Editing a minibinder against a clostridial tyrosine phosphatase

The target is a protein tyrosine phosphatase from Clostridia, a type of enzyme that removes phosphate from tyrosine. Its binding site is made mostly of loops, bordered by helices.

Target sequence: MYFMKVLFVCTGNTCRSSMAEGIFNHIAREKGLSHVAESAGTMTYDGLPATDEAIRVLKEKYGIDISNHKSRLIKEEHIKDADLVLTMTEAQREFILKRHPEFADKVFTLNEFAGQKGDIEDPFGRGIDVYKKTAEEIYASIMRIIEKL

The starting binder, 88 residues long: MIRRRRGKNDSEEEIKELLREIYREAEERAKEYGLTDPPINVDIDKIEDPMEIASVAYILLRYLMQKGVNDKEIRELKEDIYELHAQI

Structure prediction before any mutation:
């Protein structure tokens, strides 16, 4: 059984990457895979909860509980410890690689890694329906990649 | 309003102070709108890590936007943070 640690990255680590972490871990366990995900943000403060919308959407759509999520500011050690780093946007990928070009071989956007185009846009402040669509996009991209890790 | 500096080689100390000014402006705007529950309550002058200063300022701006304070000035401050953050 192969093990991968995946780091999901967005800006605040309270919306997109927190949902991605929860979705990934849920699907991995359902499929009997030993892979694990963690998450971090490029511009955030440690200890923030996931947004109420993110918590609600994951619970209602998928039965996934991220109510104990705590945000964290991304650090080199998080990147080094991960086998794969998946950002929500190209700008976040570029930010990481500007500071840590030596990790270029393991840093991708989630959609690019899943064979999709475009960024996963920030749902913050845009209402529950945008969060639902964001969660669905994340879920679909994770499903495309998780068996192939 | 944050005064823009010429040149793209701002020192770390200059970047930190510009980011602190953004935080202070966001703090003032929260008070003007009577917002009493911000997610962050810090002494910005005691934070020395420019990544953390940018983060704290960004989170406070995000809170303002969530509460409906999303005028042109607030959007400009958000763009300024992204520009300064990219220089860190």
């Amino acid at each position: 059984m192969y093990f991968m640690k995946v780091l999901f990255v967005c800006t605040g680590n309270t919306c997109r990457s927190s949902m991605a972490e929860g979705i990934f871990n849920h699907i991995a366990r359902e499929k009997g895979l030993s892979h694990v995900a963690e998450s971090a943000g490029t511009m955030t403060y440690d200890g923030l909860p996931a947004t109420d919308e993110a918590i609600r959407v994951l619970k209602e759509k998928y039965g996934i509980d991220i109510s104990n999520h705590k945000s964290r500011l991304i650090k080199e050690e998080h990147i080094k410890d991960a086998d794969l780093v998946l950002t929500m946007t190209e700008a976040q990928r570029e930010f990481i690689l500007k500071r840590h070009p030596e990790f270029a071989d393991k840093v991708f956007t989630l959609n690019e890694f899943a064979g999709q185009k475009g960024d996963i846009e920030d749902p913050f402040g845009r209402g529950i329906d945008v969060y639902k669509k964001t969660a669905e996009e994340i879920y679909a991209s994770i499903m495309r990649i998780i068996e192939k890790l | 309003m944050i005064r823009r500096r010429r040149g793209k080689n701002d020192s770390e100390e200059e970047i930190k102070e510009l980011l602190r000014e953004i935080y202070r402006e966001a703090e003032e705007r929260a008070k003007e709108y009577g917002l009493t529950d911000p997610p962050i309550n810090v002494d910005i002058d005691k934070i020395e890590d420019p990544m953390e200063i940018a983060s704290v300022a960004y989170i406070l701006l995000r809170y303002l936007m969530q509460k409906g304070v999303n005028d042109k000035e607030i959007r400009e401050l958000k763009e300024d943070i992204y520009e300064l953050h990219a220089q860190i």

The target's loops supplied Thr11, Thr14, the stretch from Thr42 to Tyr45, Leu48, Leu73, Asp122 and Phe124, while its helices added Glu53, Phe95, Lys98 and Arg99. All structures and binding effects described here were computed, not measured. Each variant was made from, and compared with, the running best, initially the starting binder.

The first variant put valine in place of Tyr58 and asparagine in place of Arg62, and predicted affinity decreased. Both sit in the binder's second helix. Valine still met the target's Met43 but no longer reached Thr11, while asparagine stayed against Phe124 without arginine's hydrogen bond to Thr14. The shorter side chains probably lacked the reach.

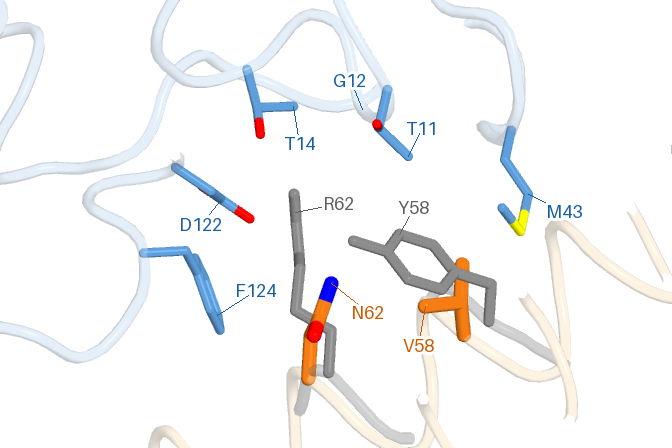
Val58 and Asn62 near the target's Thr11, Thr14, Met43 and Phe124, with old side chains gray, new ones orange and target residues blue. In every panel, a dashed line is a polar contact in that particular model; the discussion ignores those that don't recur across predictions.

Phenylalanine in place of Ala54, with glutamate in place of Ile88, was predicted to be very damaging. Phe54 met the target's Met43, as alanine had, and may have been too bulky there. At the binder's tail, Glu88 only grazed the target's Lys98, and the backbone hydrogen bond to Arg99 disappeared. The binder's His85 also lost its hydrogen bond to the target's Thr42 backbone.

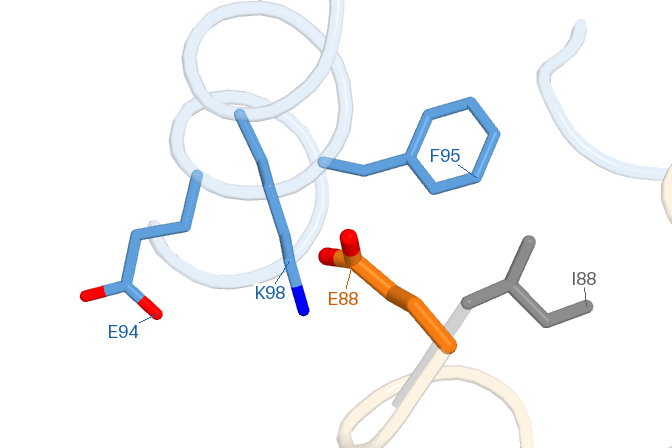
Glu88 near the target's Glu94, Phe95 and Lys98, with the old binder laid onto the new pose.

Alanine in place of Ser55 and lysine in place of Tyr58 were strongly disfavored by the calculation. The binder docked differently. Ala55 lay against the target's Thr11, whereas serine had touched Met43 and hydrogen-bonded to the Thr44 backbone. Lys58 left Thr11 and Met43 for Phe124 and a salt bridge with Asp122, which apparently did not make up for the original fit.

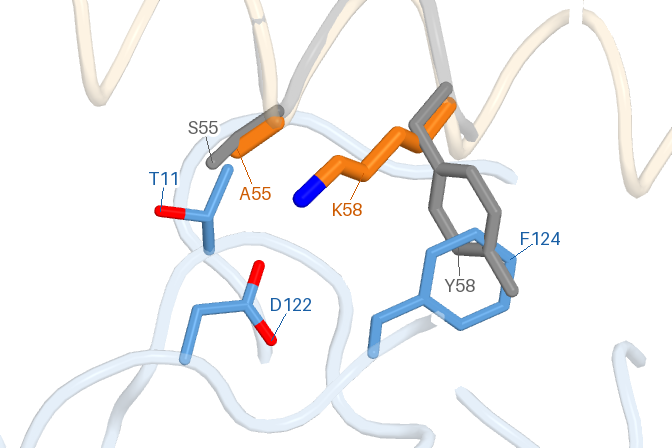
Ala55 and Lys58 with the target's Thr11, Asp122 and Phe124, the old binder laid onto the new pose.

With arginine in place of Tyr58 and lysine in place of Arg62, predicted affinity fell. The pose changed here too, and Arg58 paired with the target's Asp122 and leaned on Phe124. Lys62 touched the target's Thr14, Leu48 and Pro49 but made no hydrogen bond to Thr14. A positive charge at binder position 58 seemed to draw the helix toward Asp122 at the expense of its old contacts.

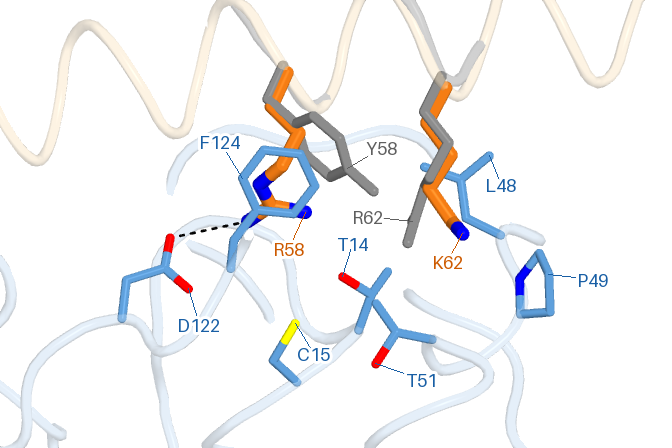
Arg58 and Lys62 with the target's Thr14, Leu48, Asp122 and Phe124, the old binder laid onto the new pose.

Leucine in place of both Glu52 and Ala54 was predicted to be deleterious. Position 52 merely went from brushing the target's Leu73 to brushing Tyr45. Leu54 kept alanine's contact with the target's Met43, but the binder's Ile81 lost its own, suggesting that a larger residue crowded its neighbor out.

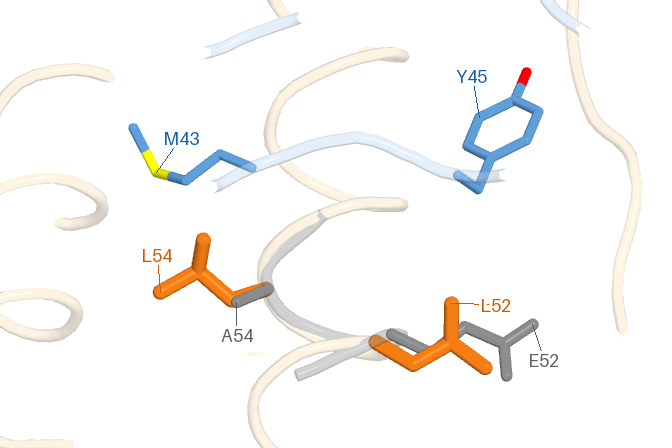
Leu52 and Leu54 beside the target's Met43 and Tyr45.

The next variant carried leucine in place of Ile40 and histidine in place of Ile81, a pair predicted to be harmful. Leu40, in a binder loop, still touched the target's Tyr45, and His81, in the third helix, still touched Met43. Other binder residues shifted: Val42 and Ile59 gained Tyr45, but Ala54 lost Met43, Ile59 lost Leu48 and Arg62 lost its bond to Thr14. A polar ring may suit the greasy methionine less well than isoleucine did.

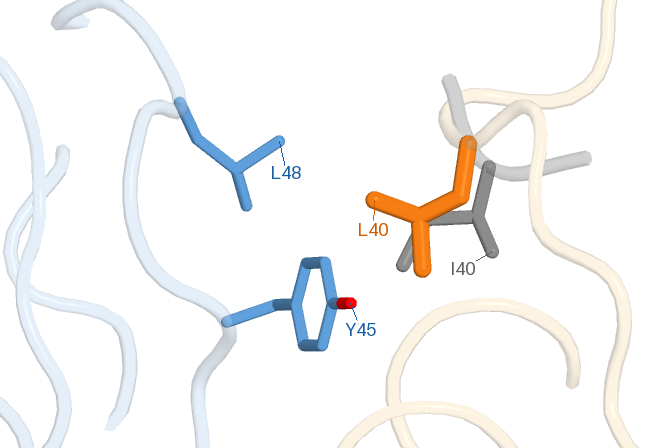
Leu40 near the target's Tyr45 and Leu48.

The calculation disfavored tyrosine in place of Met51 combined with asparagine in place of His85. Tyr51 kept the target's Phe95 and added a hydrogen bond to Arg99, but gave up Leu73, and the binder's Ile88 lost its own bond to Arg99. Histidine had bonded to the target's Thr42 backbone and nestled among Thr42, Met43 and Phe95; asparagine retained only Met43.

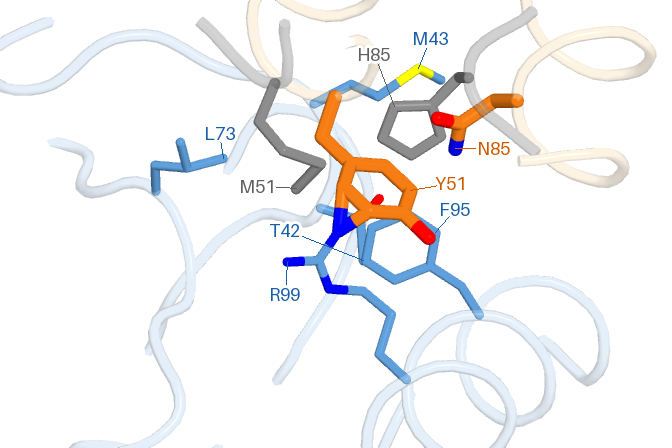
Tyr51 and Asn85 among the target's Thr42, Met43, Leu73, Phe95 and Arg99.

Predicted affinity decreased with leucine in place of Tyr58 and methionine in place of Gln66. Met66 rested on the target's Phe124 as glutamine had. Leu58, like valine before it, held Met43 but missed Thr11, so hydrophobicity alone did not seem to replace tyrosine. The binder's Arg62 traded its bond to the target's Thr14 for a salt bridge with Asp122.

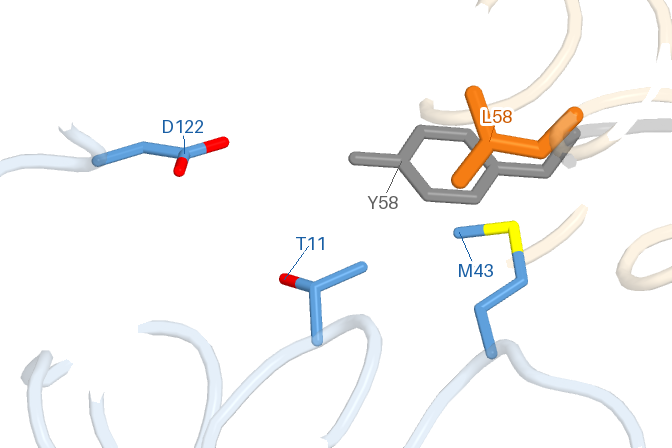
Leu58 with the target's Thr11, Met43 and Asp122.

Valine in place of Glu52 and phenylalanine in place of Tyr82 were predicted to be beneficial, and both were carried forward as the new running best. Val52 only skimmed the target's Leu73, like the glutamate. Phe82, in the third helix, kept Met43 and also reached the target's Thr11. Dropping the hydroxyl may have let the ring settle more closely against these residues.

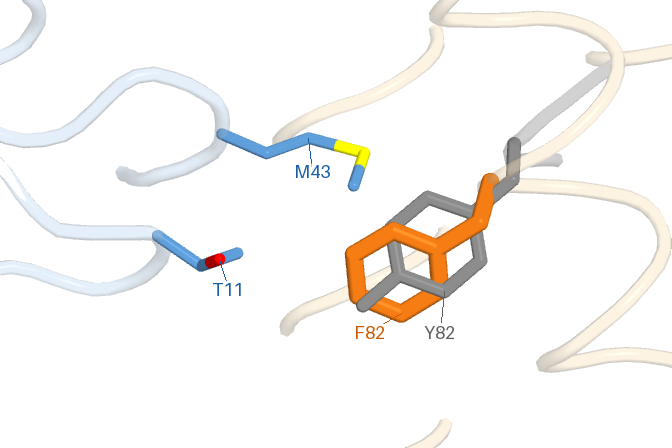
Phe82 beside the target's Thr11 and Met43.

Threonine in place of Ser55, with alanine in place of Ile81, sharply decreased predicted affinity. Thr55 still touched the target's Met43 and Thr44 but lost the hydrogen bond, and little Ala81 hardly reached Met43. The binder's Ala54 also lost Met43, and its Met51 lost Leu73 and Arg99. Threonine's extra methyl may have wedged the surfaces apart, or alanine may have left a hollow.

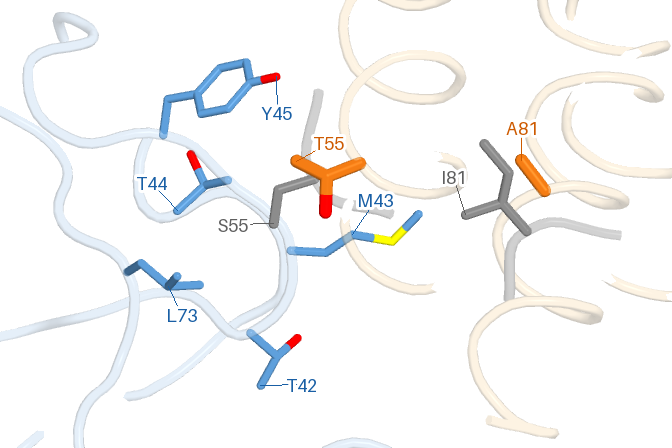
Thr55 and Ala81 near the target's Met43, Thr44 and Leu73.

Phenylalanine in place of Pro38 and asparagine in place of His85 were predicted to be neutral, so the running best stayed. Loop position 38 had no lasting contact with the target either way. Asn85 lost the target's Thr42 and Phe95 but kept Met43, and its backbone bonded to Arg99, perhaps in compensation. Histidine was thus not indispensable in the model.

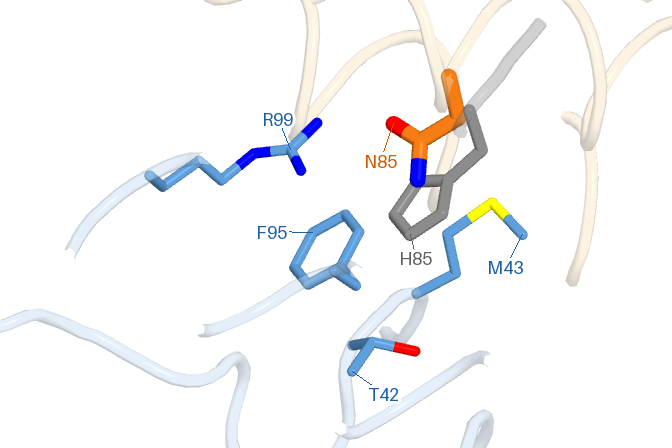
Asn85 with the target's Thr42, Met43, Phe95 and Arg99.

A variant with tryptophan in place of Tyr58 and arginine in place of His85 was disfavored by the calculation. Trp58 touched the target's Met43 but not Thr11, so a bigger ring did not reproduce tyrosine's fit. Arg85 kept Met43 and Phe95 while losing Thr42. The binder's Met51 and Ala54 lost contacts too, although its Val42 and Val52 picked up the target's Tyr45.

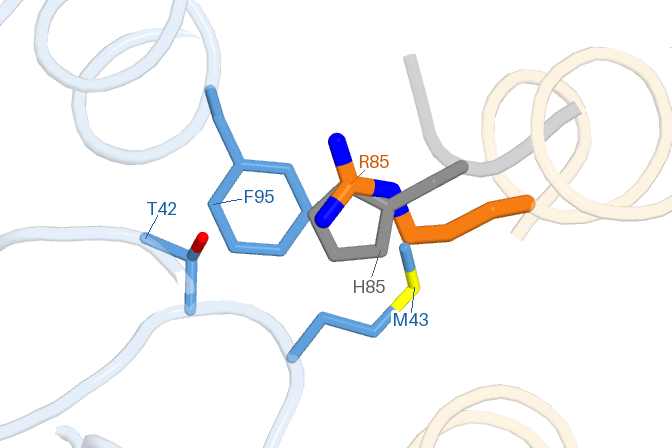
Arg85 among the target's Thr42, Met43 and Phe95.

Glycine in place of Ser55 and lysine in place of Gln66 increased predicted affinity, and the running best took on both. Gly55 made only glancing contact with the target's Met43 and Thr44, so serine's hydrogen bond was not essential. Lys66 stayed against the target's Phe124 and added a salt bridge with Glu53. Lysine's long carbon chain and charged tip suit such a pairing, though glycine may also have helped by making room.

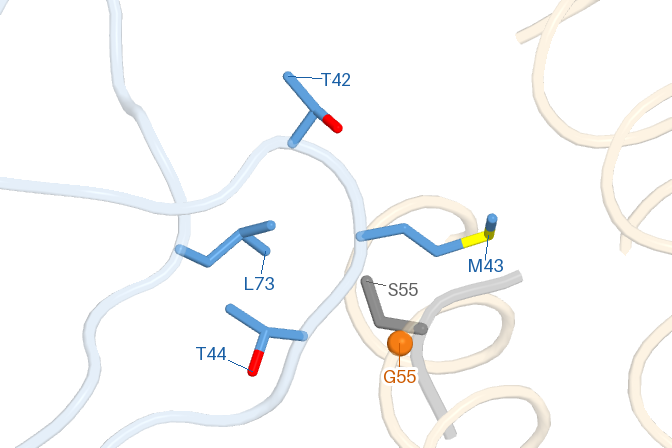
Gly55 near the target's Thr42, Met43, Thr44 and Leu73.

Glutamate in place of Val52, with arginine in place of the binder's Glu73, was predicted to be tolerated, without gain, and was not kept. The restored Glu52 just brushed the target's Leu73, and binder position 73 had no consistent target contact before or after. The binder's Ile88 regained its bond to the target's Arg99. This near-reversal suggested that Phe82, more than Val52, lay behind the earlier gain.

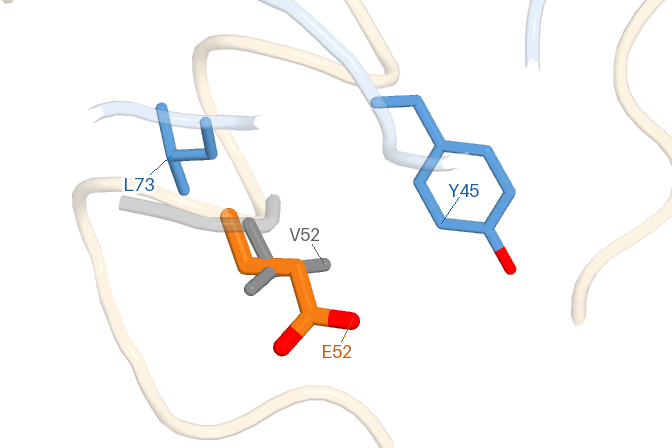
Glu52 near the target's Tyr45 and Leu73.

Valine in place of Ile59 and asparagine in place of His85 were predicted to be harmful together. Val59 kept the target's Thr44 and Leu48 and added Tyr45, while Asn85 again swapped Thr42 and Phe95 for a bond to Arg99. The binder's Phe82 lost Thr11, and its Arg62 switched from Thr14 to Asp122. Since Asn85 had appeared in a neutral variant, the shorter valine was the likelier cause, though the background had changed.

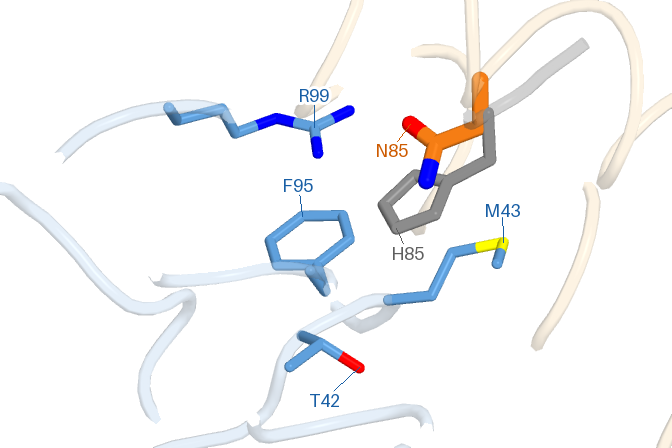
Asn85 beside the target's Thr42, Met43, Phe95 and Arg99.

Predicted affinity dropped steeply with methionine in place of both Phe82 and His85. Each methionine touched the target's Met43, but position 82 lost Thr11, and position 85 lost Thr42 and Phe95 while gaining a backbone bond to Arg99. The binder's Ile81 also came away from Met43. Two flexible chains probably could not match the shape of two flat rings.

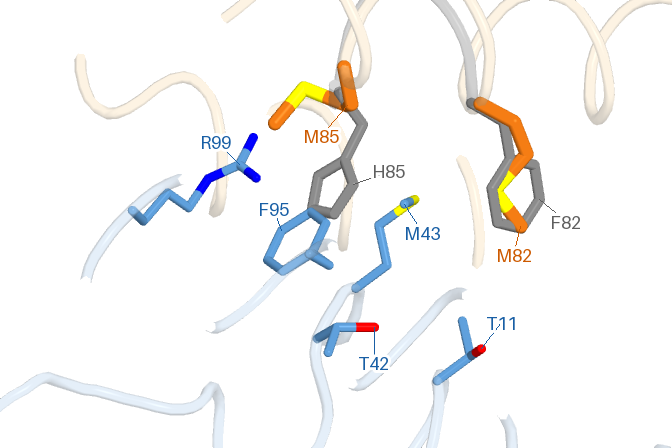
Met82 and Met85 with the target's Thr11, Thr42, Met43, Phe95 and Arg99.

Isoleucine in place of Phe82 and tyrosine in place of Ala86 were predicted to be highly deleterious. The binder adopted another pose, with Ile82 against the target's Gly125 instead of Thr11 and Met43. Ala86 had bonded through its backbone to the target's Lys98 and Arg99, whereas Tyr86 bonded to Arg126 and the backbones of Asp122 and Phe124. These new bonds apparently could not repay the lost packing.

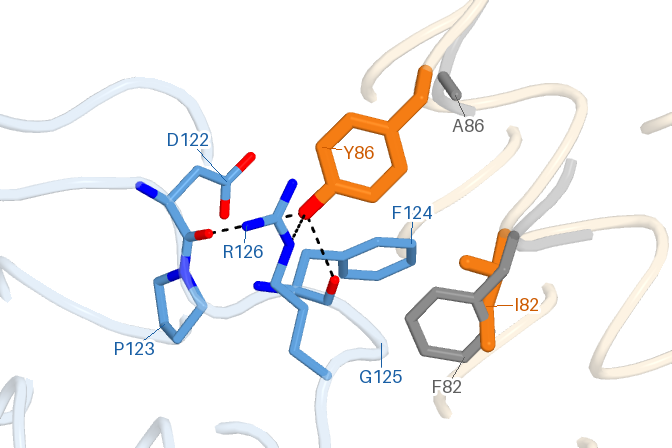
Ile82 and Tyr86 along the target's Asp122 to Arg126, with the old binder laid onto the new pose.

The calculation strongly disfavored lysine in place of Met51 with glycine in place of Ala54. Lys51 kept the target's Leu73 and Phe95 but brought a positive charge near Arg99, where repulsion would be expected. Gly54 scarcely touched the target's Met43, and the binder's Tyr58 lost that residue too. New hydrogen bonds from the binder's Tyr58, His85 and Ile88 did not rescue the variant.

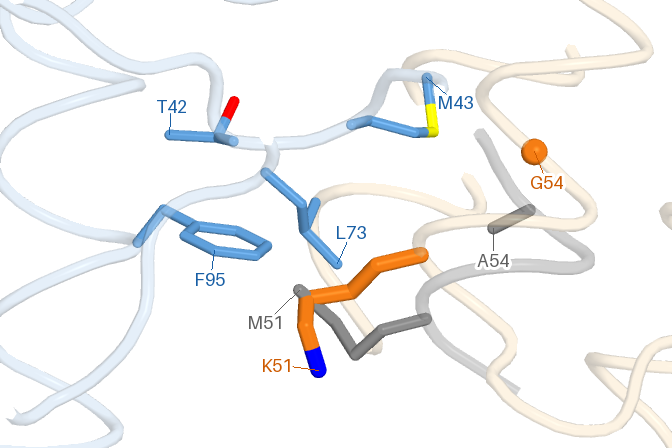
Lys51 and Gly54 near the target's Thr42, Met43, Leu73 and Phe95.

The best design overall carried valine in place of Glu52, glycine in place of Ser55, lysine in place of Gln66 and phenylalanine in place of Tyr82. The calculation strongly favored it over the start, and its interface was modelled with confidence.

Final sequence: MIRRRRGKNDSEEEIKELLREIYREAEERAKEYGLTDPPINVDIDKIEDPMVIAGVAYILLRYLMKKGVNDKEIRELKEDIFELHAQI

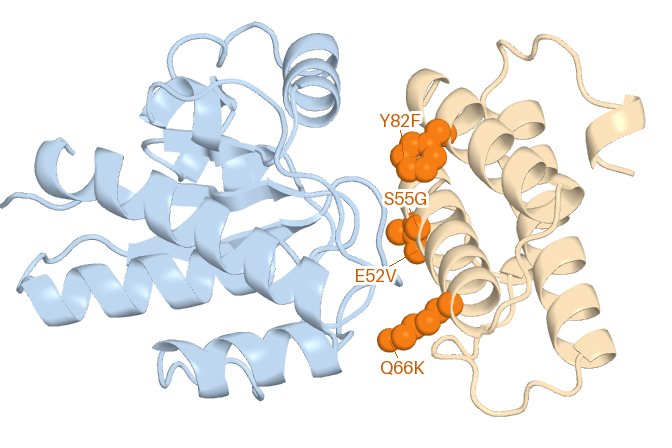
The final complex, with the target pale blue, the binder pale orange and side chains that differ from the start as orange spheres.

Because the edits came in pairs, preferences at single positions remain inferences. The predictions favor a binder that surrounds the target's Met43 with a small Ala54, a hydrophobic Ile81 and the rings of Tyr58 and Phe82, both of which also reach Thr11. His85 completes that cluster and bonds to the target's Thr42 backbone, though asparagine was sometimes tolerated. Around it, the favored binder has Met51 against Leu73 and Phe95, Ile40 and Val56 against Tyr45, Ile59 against Thr44 and Leu48, and the Ala86 backbone bonded to Lys98 and Arg99. Long, positive side chains suit binder positions 62 and 66, where they lie on the target's Phe124 and reach Thr14 and Glu53 respectively. Position 55 did best as glycine, alongside Lys66, while 52 appeared permissive.

The predictions argue against replacing Tyr58, enlarging or removing the side chain of Ala54, giving up the ring at binder position 82, or putting a positive charge at 51 near the target's Arg99. They also give no support to trading the fit around Met43 and Thr11 for a salt bridge to Asp122.